Scientist: The target is an HTH arsR-type domain-containing protein: MSETEEDPADALFHALSDRTRRDIMRRVLAGEHSVSALAAKYDMSLAAVQKHVAVLQKSGLLVKRRSGREQLATGDVDAVRAVSSMLTELEQLWRGRIARIDELIAT

The starting minibinder is: SMREKLAGMSLEDLVRVKSILYLLEAGAKGLPPDVDPEEELFYQSVLEAIENGEVEDEEDLREVMRRSRRRARRAARQ

Here is the predicted structure of the unmutated complex.
Amino acid sequence: MSETEEDPADALFHALSDRTRRDIMRRVLAGEHSVSALAAKYDMSLAAVQKHVAVLQKSGLLVKRRSGREQLATGDVDAVRAVSSMLTELEQLWRGRIARIDELIAT
Amino acid sequence: SMREKLAGMSLEDLVRVKSILYLLEAGAKGLPPDVDPEEELFYQSVLEAIENGEVEDEEDLREVMRRSRRRARRAARQ
Repeated sequence: MSETEEDPADALFHALSDRTRRDIMRRVLAGEHSVSALAAKYDMSLAAVQKHVAVLQKSGLLVKRRSGREQLATGDVDAVRAVSSMLTELEQLWRGRIARIDELIAT
Repeated sequence: SMREKLAGMSLEDLVRVKSILYLLEAGAKGLPPDVDPEEELFYQSVLEAIENGEVEDEEDLREVMRRSRRRARRAARQ
């Protein structure tokens, strides 16, 4: 059966593989920003920043809302926490039910 | 589901994504104020090593994590 549905894990990994997108996430998790204000922070066109924002939105890590003529971006803190929690659980399943990644290397 | 897809990731990819998300959480507004400085330093060091190409296999990853833990513990004592 086809796996042609966009793999959520691949979308997440792709979204976070780019340094600019990680910096955008840092900013929007610290507060709400207009997309135009974000574009002013980077040496690239508004269209290029809009593409980065779209990738982050598709991954579920960023939410946009319209406010008048502006698009406002906010990092989805609950989405970040949910994925982080799932990764912690998977870490334990991989390393045995008691161990965390950092405990495995504590020696 | 997301959980199922994450479970299919390699250990390196899991650690990379967890490191990125941990660091993003540390800077996010409205999260609990008790971010552990040792953990923040640990994940920062691990992520840098992975992105600098220091990890080719699982043994490399274990060595990087062990080294990063020692470094983070030393720095957190200050």

All structures and binding effects discussed here are computed predictions, not measurements.

The first round changes binder Lys5 to Ser and Leu14 to Ile. Lys5 touches target Asp7, Pro8 and Ala9, and Leu14 touches target Leu87 and Trp94. Does binding improve?

Colleague: Yes, predicted binding improves, making this the reference we build on. Ser5 hydrogen-bonds to target Asp7 and the Ala9 backbone, while Ile14 meets target Leu87 and Leu90. Either mutation could be responsible.

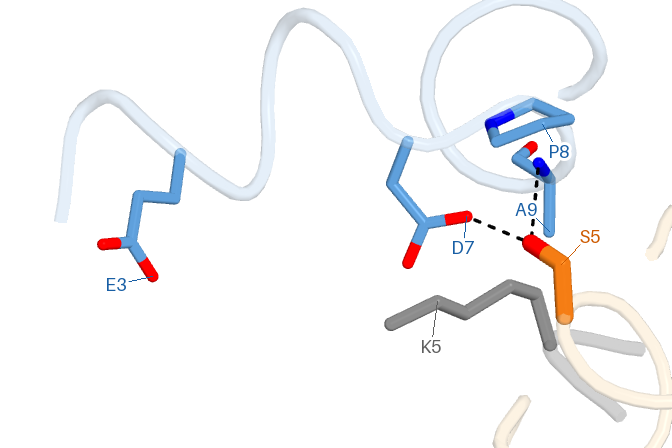
Lys5 to Ser, with the old side chain gray, the new one orange, and target Glu3, Asp7, Pro8 and Ala9 blue. Only one of the repeated predictions is pictured each time, with dashes for its possible hydrogen bonds; only those that persist from model to model count as bonds in the text.

Scientist: Binder Arg16, in helix 2, rests against target Phe13. How does Arg16 to Ile affect recognition?

Colleague: Predicted recognition suffers, so Arg16 stays. Isoleucine finds no lasting contact, perhaps lacking the reach.

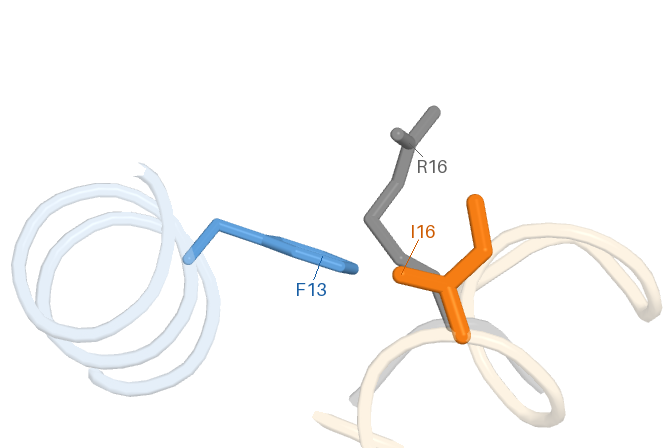
Arg16 to Ile, with target Phe13.

Scientist: Binder Ile20 contacts target Leu16 and Arg22. Should I expect a boost from Ile20 to Thr?

Colleague: No, expect a decline, so Ile20 stays. Threonine keeps both neighbours, but being smaller and more polar, it probably covers them less well.

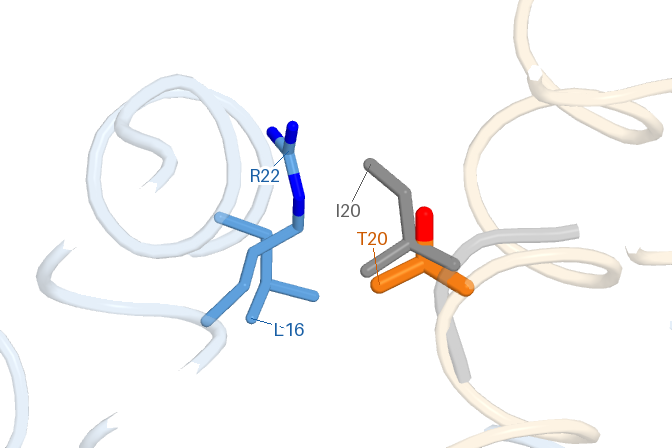
Ile20 to Thr, with target Leu16 and Arg22.

Scientist: Binder Leu21 sits among target Leu16, Val80, Val83 and Ser84, and loop residue Ala28 touches target Leu29. Does Leu21 to Glu with Ala28 to Glu beat the reference?

Colleague: No, predicted binding falls sharply, and both are dropped. The binder cannot be placed reliably. Burying a charge in Leu21's largely nonpolar surroundings is a plausible cause, though Glu28 may contribute.

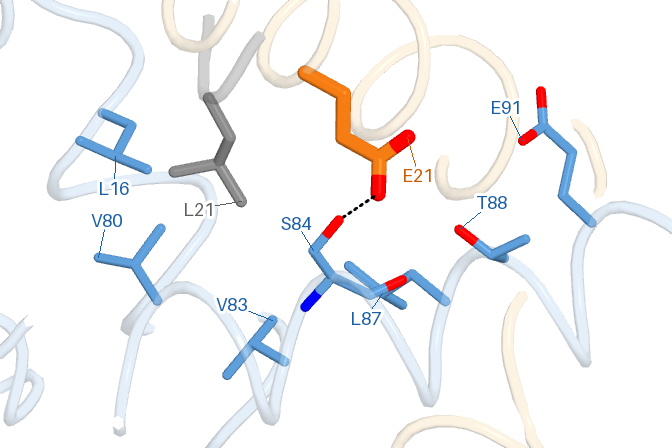
Leu21 to Glu, with target residues including Leu16, Val80, Val83 and Ser84.

Scientist: What do Arg3 to Pro and Met65 to Leu do to recognition? Binder Arg3 touches target Met86 and forms a salt bridge with Glu89. Met65, in helix 4, meets target Glu91 and Trp94.

Colleague: Modelled recognition is essentially unchanged, and neither is kept. Pro3 retains Met86 but loses the bridge, and Leu65 has no stable contact, suggesting the lost interactions are dispensable.

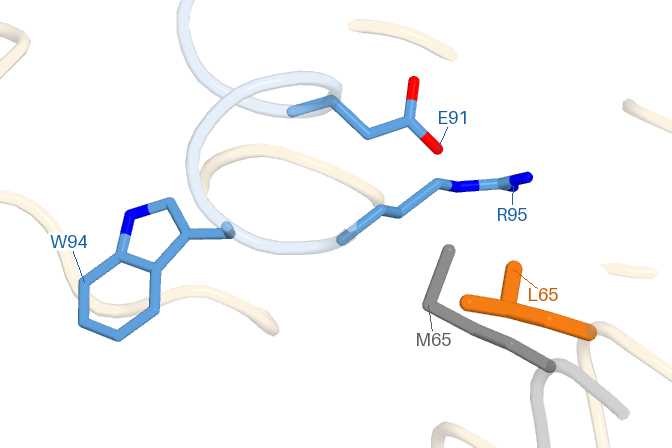
Met65 to Leu, with target Glu91, Trp94 and Arg95.

Scientist: Binder Glu25 touches target Val80 and pairs with Arg81. Should Glu25 to Asp boost binding?

Colleague: No, expect no change, and Glu25 stays. The shorter aspartate still forms that salt bridge, which may be enough.

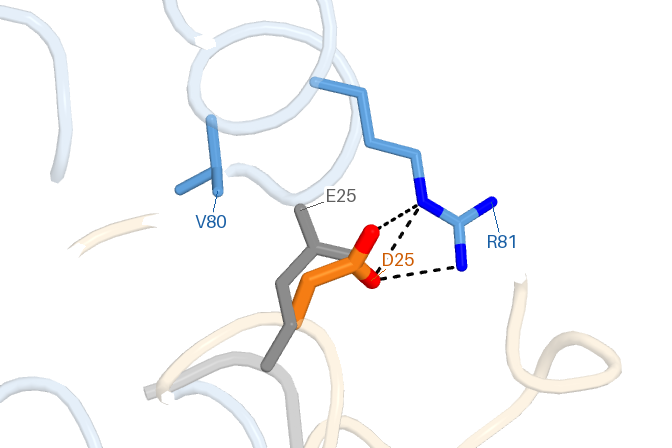
Glu25 to Asp, with target Val80 and Arg81.

Scientist: Binder Lys18 hydrogen-bonds to target Ser84 and lies against Leu87, while Leu24 meets target Met25 and Arg26. Does Lys18 to Asp with Leu24 to Phe improve on the reference?

Colleague: No, computed binding is far worse, and both are discarded. Phe24 adds contacts with target Leu16, Arg22 and Leu29, but Asp18 loses lysine's contacts and sits near target Glu91. Repulsion between those acids is a likely cost, though the bulky ring could also disturb the fit.

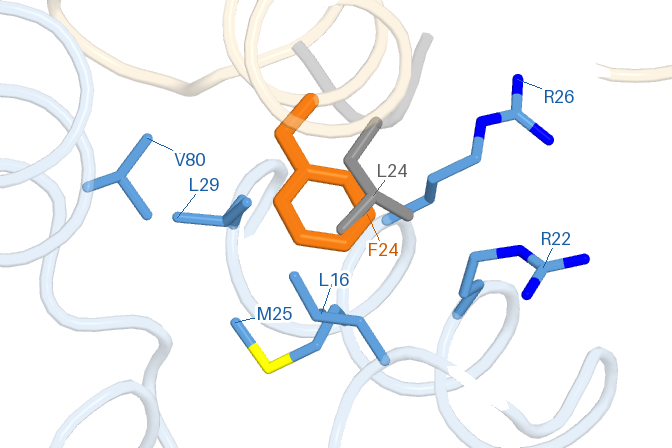
Leu24 to Phe, with target residues including Leu16, Arg22, Met25, Arg26 and Leu29.

Scientist: In helix 1, binder Leu6 touches target Ala9, Met86 and Leu87, and Ala7 grazes target Leu90. How do Leu6 to Met and Ala7 to Val affect recognition?

Colleague: It looks the same in the prediction, so neither is kept. Met6 contacts target Val83, Met86, Leu87 and Leu90, while Val7 still only grazes Leu90. Extra nonpolar reach seems to add little here.

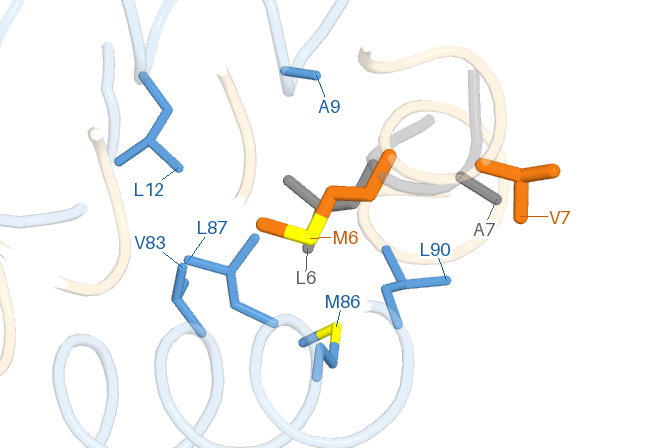
Leu6 to Met and Ala7 to Val, with target residues including Val83, Met86, Leu87 and Leu90.

Scientist: Should I expect a boost from Arg3 to Lys, given arginine's contacts with target Met86 and Glu89?

Colleague: No, expect similar binding, and Arg3 stays. Lysine, also long and positive, preserves both interactions.

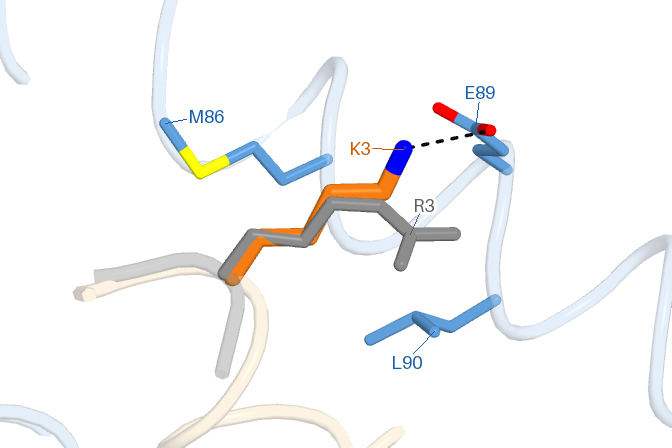
Arg3 to Lys, with target Met86, Glu89 and Leu90.

Scientist: Binder Ser5 hydrogen-bonds to target Asp7 and Ala9, and Ile20 covers target Leu16 and Arg22. Does Ser5 to Lys with Ile20 to Phe improve binding?

Colleague: No, predicted binding declines steeply, and the reference stands. No dependable binding arrangement emerges. The starting design accommodates Lys5, so crowding by Phe20 is my suspicion, but the pair doesn't isolate it.

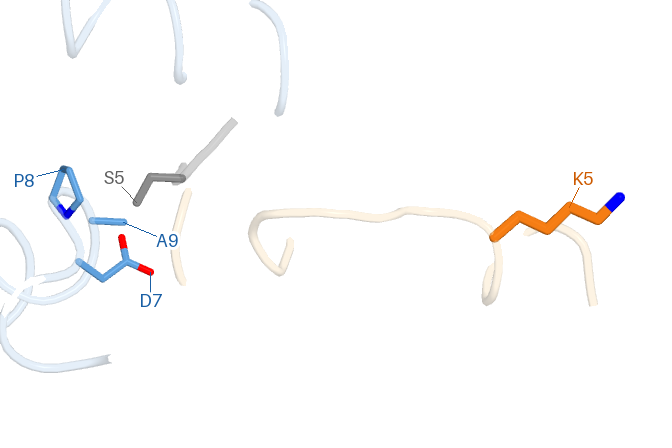
Ser5 to Lys, with the variant laid onto the earlier design's pose, beside target Asp7, Pro8 and Ala9.

Scientist: Binder Leu11, early in helix 2, leans on target Trp94. What does Leu11 to Ile do to recognition?

Colleague: Predicted recognition improves, and this becomes the reference. Ile11 still touches Trp94, which gains a hydrogen bond from binder Glu58. The different branching may seat the helices better around that ring.

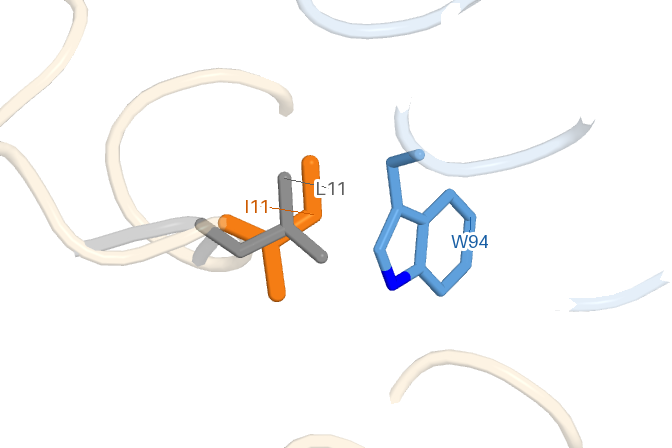
Leu11 to Ile, with target Trp94.

Scientist: Should Ile11 to Leu with Glu25 to Arg boost binding? Ile11 touches target Trp94, while Glu25 now touches target Val80 and hydrogen-bonds to Ser84.

Colleague: No, expect a decline, so neither is kept. The Trp94 and Val80 contacts persist, but target Ser84 loses its hydrogen bonds to binder positions 18 and 25. Undoing the previous gain could explain the decline, leaving arginine's share uncertain.

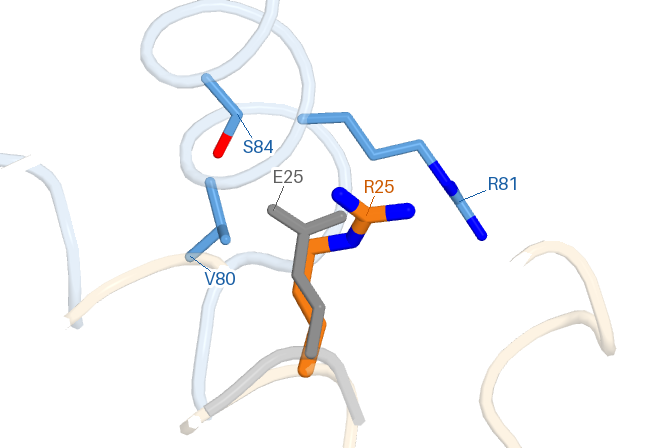
Glu25 to Arg, with target Val80, Arg81 and Ser84.

Scientist: Binder Leu31, in a loop, touches target Val77. Does Leu31 to Gln bind better than the reference?

Colleague: No, predicted binding is on a par, and Leu31 stays. Gln31 just brushes target Arg81, while binder Lys29 gains a backbone hydrogen bond to target Leu29, possibly compensating.

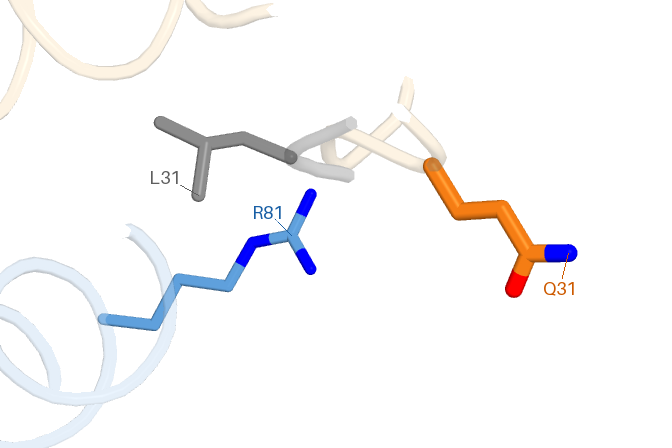
Leu31 to Gln, with the old binder laid onto the new pose, beside target Arg81.

Scientist: Neighbouring Gly30 has no persistent target contact. How does Gly30 to Asp affect recognition?

Colleague: Modelled recognition hardly moves, so Gly30 stays. Aspartate only skims target Arg81, probably too lightly for the opposite charges to matter.

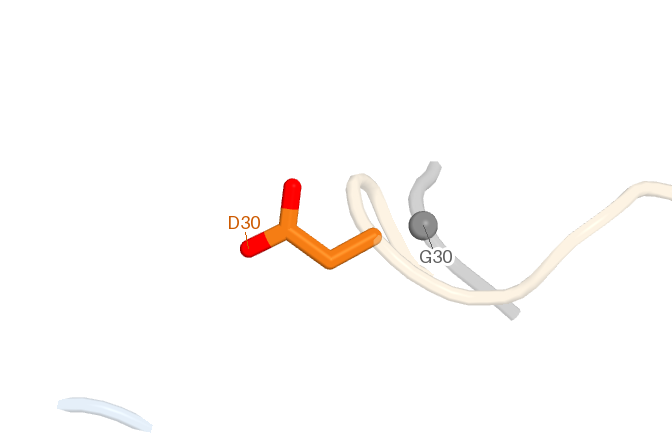
Gly30 to Asp, with no target residue close enough to draw.

Scientist: Should I expect a boost from Ile11 to Glu, at the contact with target Trp94?

Colleague: No, expect no change, and Ile11 stays. Glu11 keeps that contact, hydrogen-bonds to Trp94 and forms a salt bridge with target Arg95. These polar gains may offset the loss of nonpolar surface.

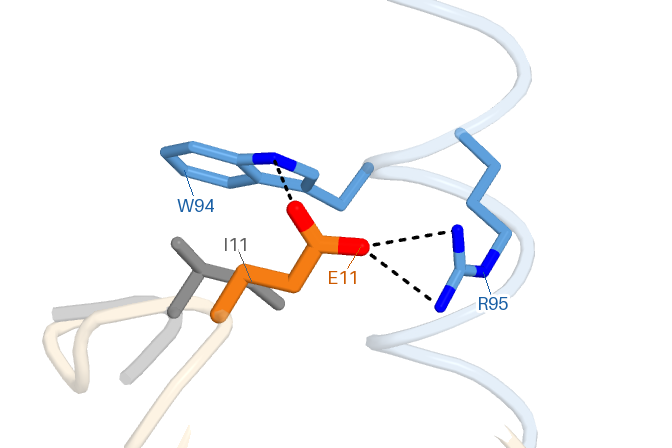
Ile11 to Glu, with target Trp94 and Arg95.

Scientist: Binder Leu24 lies against target Met25 and Arg26. Does Leu24 to Ile improve on the reference?

Colleague: Yes, computed binding improves, and the mutation is kept. Ile24 holds both contacts and adds target Arg22. Target Arg81 also gains a salt bridge with binder Glu25 and a hydrogen bond to the binder's Pro32 backbone, so a subtle reseating may contribute.

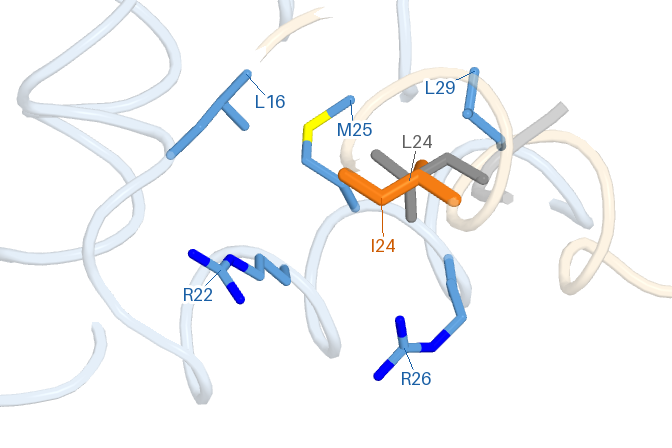
Leu24 to Ile, with target Leu16, Arg22, Met25, Arg26 and Leu29.

Scientist: Which design is best overall?

Colleague: The one carrying Lys5 to Ser, Leu11 to Ile, Leu14 to Ile and Leu24 to Ile. Its interface is confidently modelled, and its predicted binding is far better than at the start: SMRESLAGMSIEDIVRVKSILYLIEAGAKGLPPDVDPEEELFYQSVLEAIENGEVEDEEDLREVMRRSRRRARRAARQ

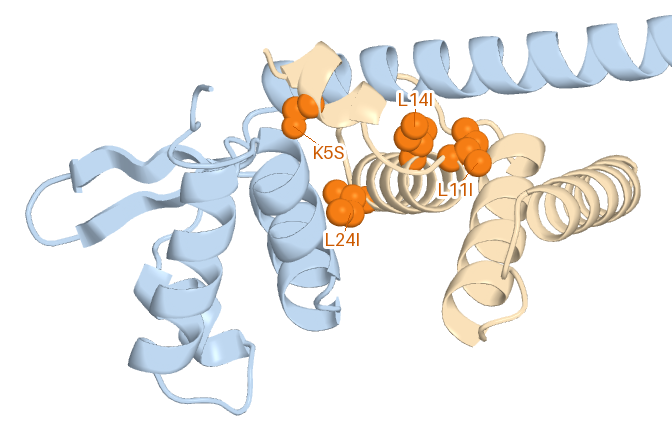
The final complex, with the target pale blue, the binder pale orange and side chains that differ from the start as orange spheres.

Scientist: What does this target want from a binder?

Colleague: The predictions favor a nonpolar face on binder helix 2, with Ile14, Val17, Ile20, Leu21 and Ile24 covering a target surface that includes Phe13, Leu16, Met25, Val83 and Leu87. Shape matters, since isoleucine beats leucine at binder positions 11 and 24, although glutamate serves about as well at 11, beside target Trp94 and Arg95.

Around that face, they favor the long Arg16 against target Phe13. The best design also has Ser5 hydrogen-bonding to target Asp7, Lys18 against target Leu87, and an acid at 25 facing target Arg81. Binder positions 3, 6, 7, 30, 31 and 65 tolerate the mutations tried, without predicted gain.

They argue against isoleucine at 16 and threonine at 20. Acids at 18 or 21 and an aromatic ring at 20 also look risky, but those warnings come from paired mutations and remain inferences.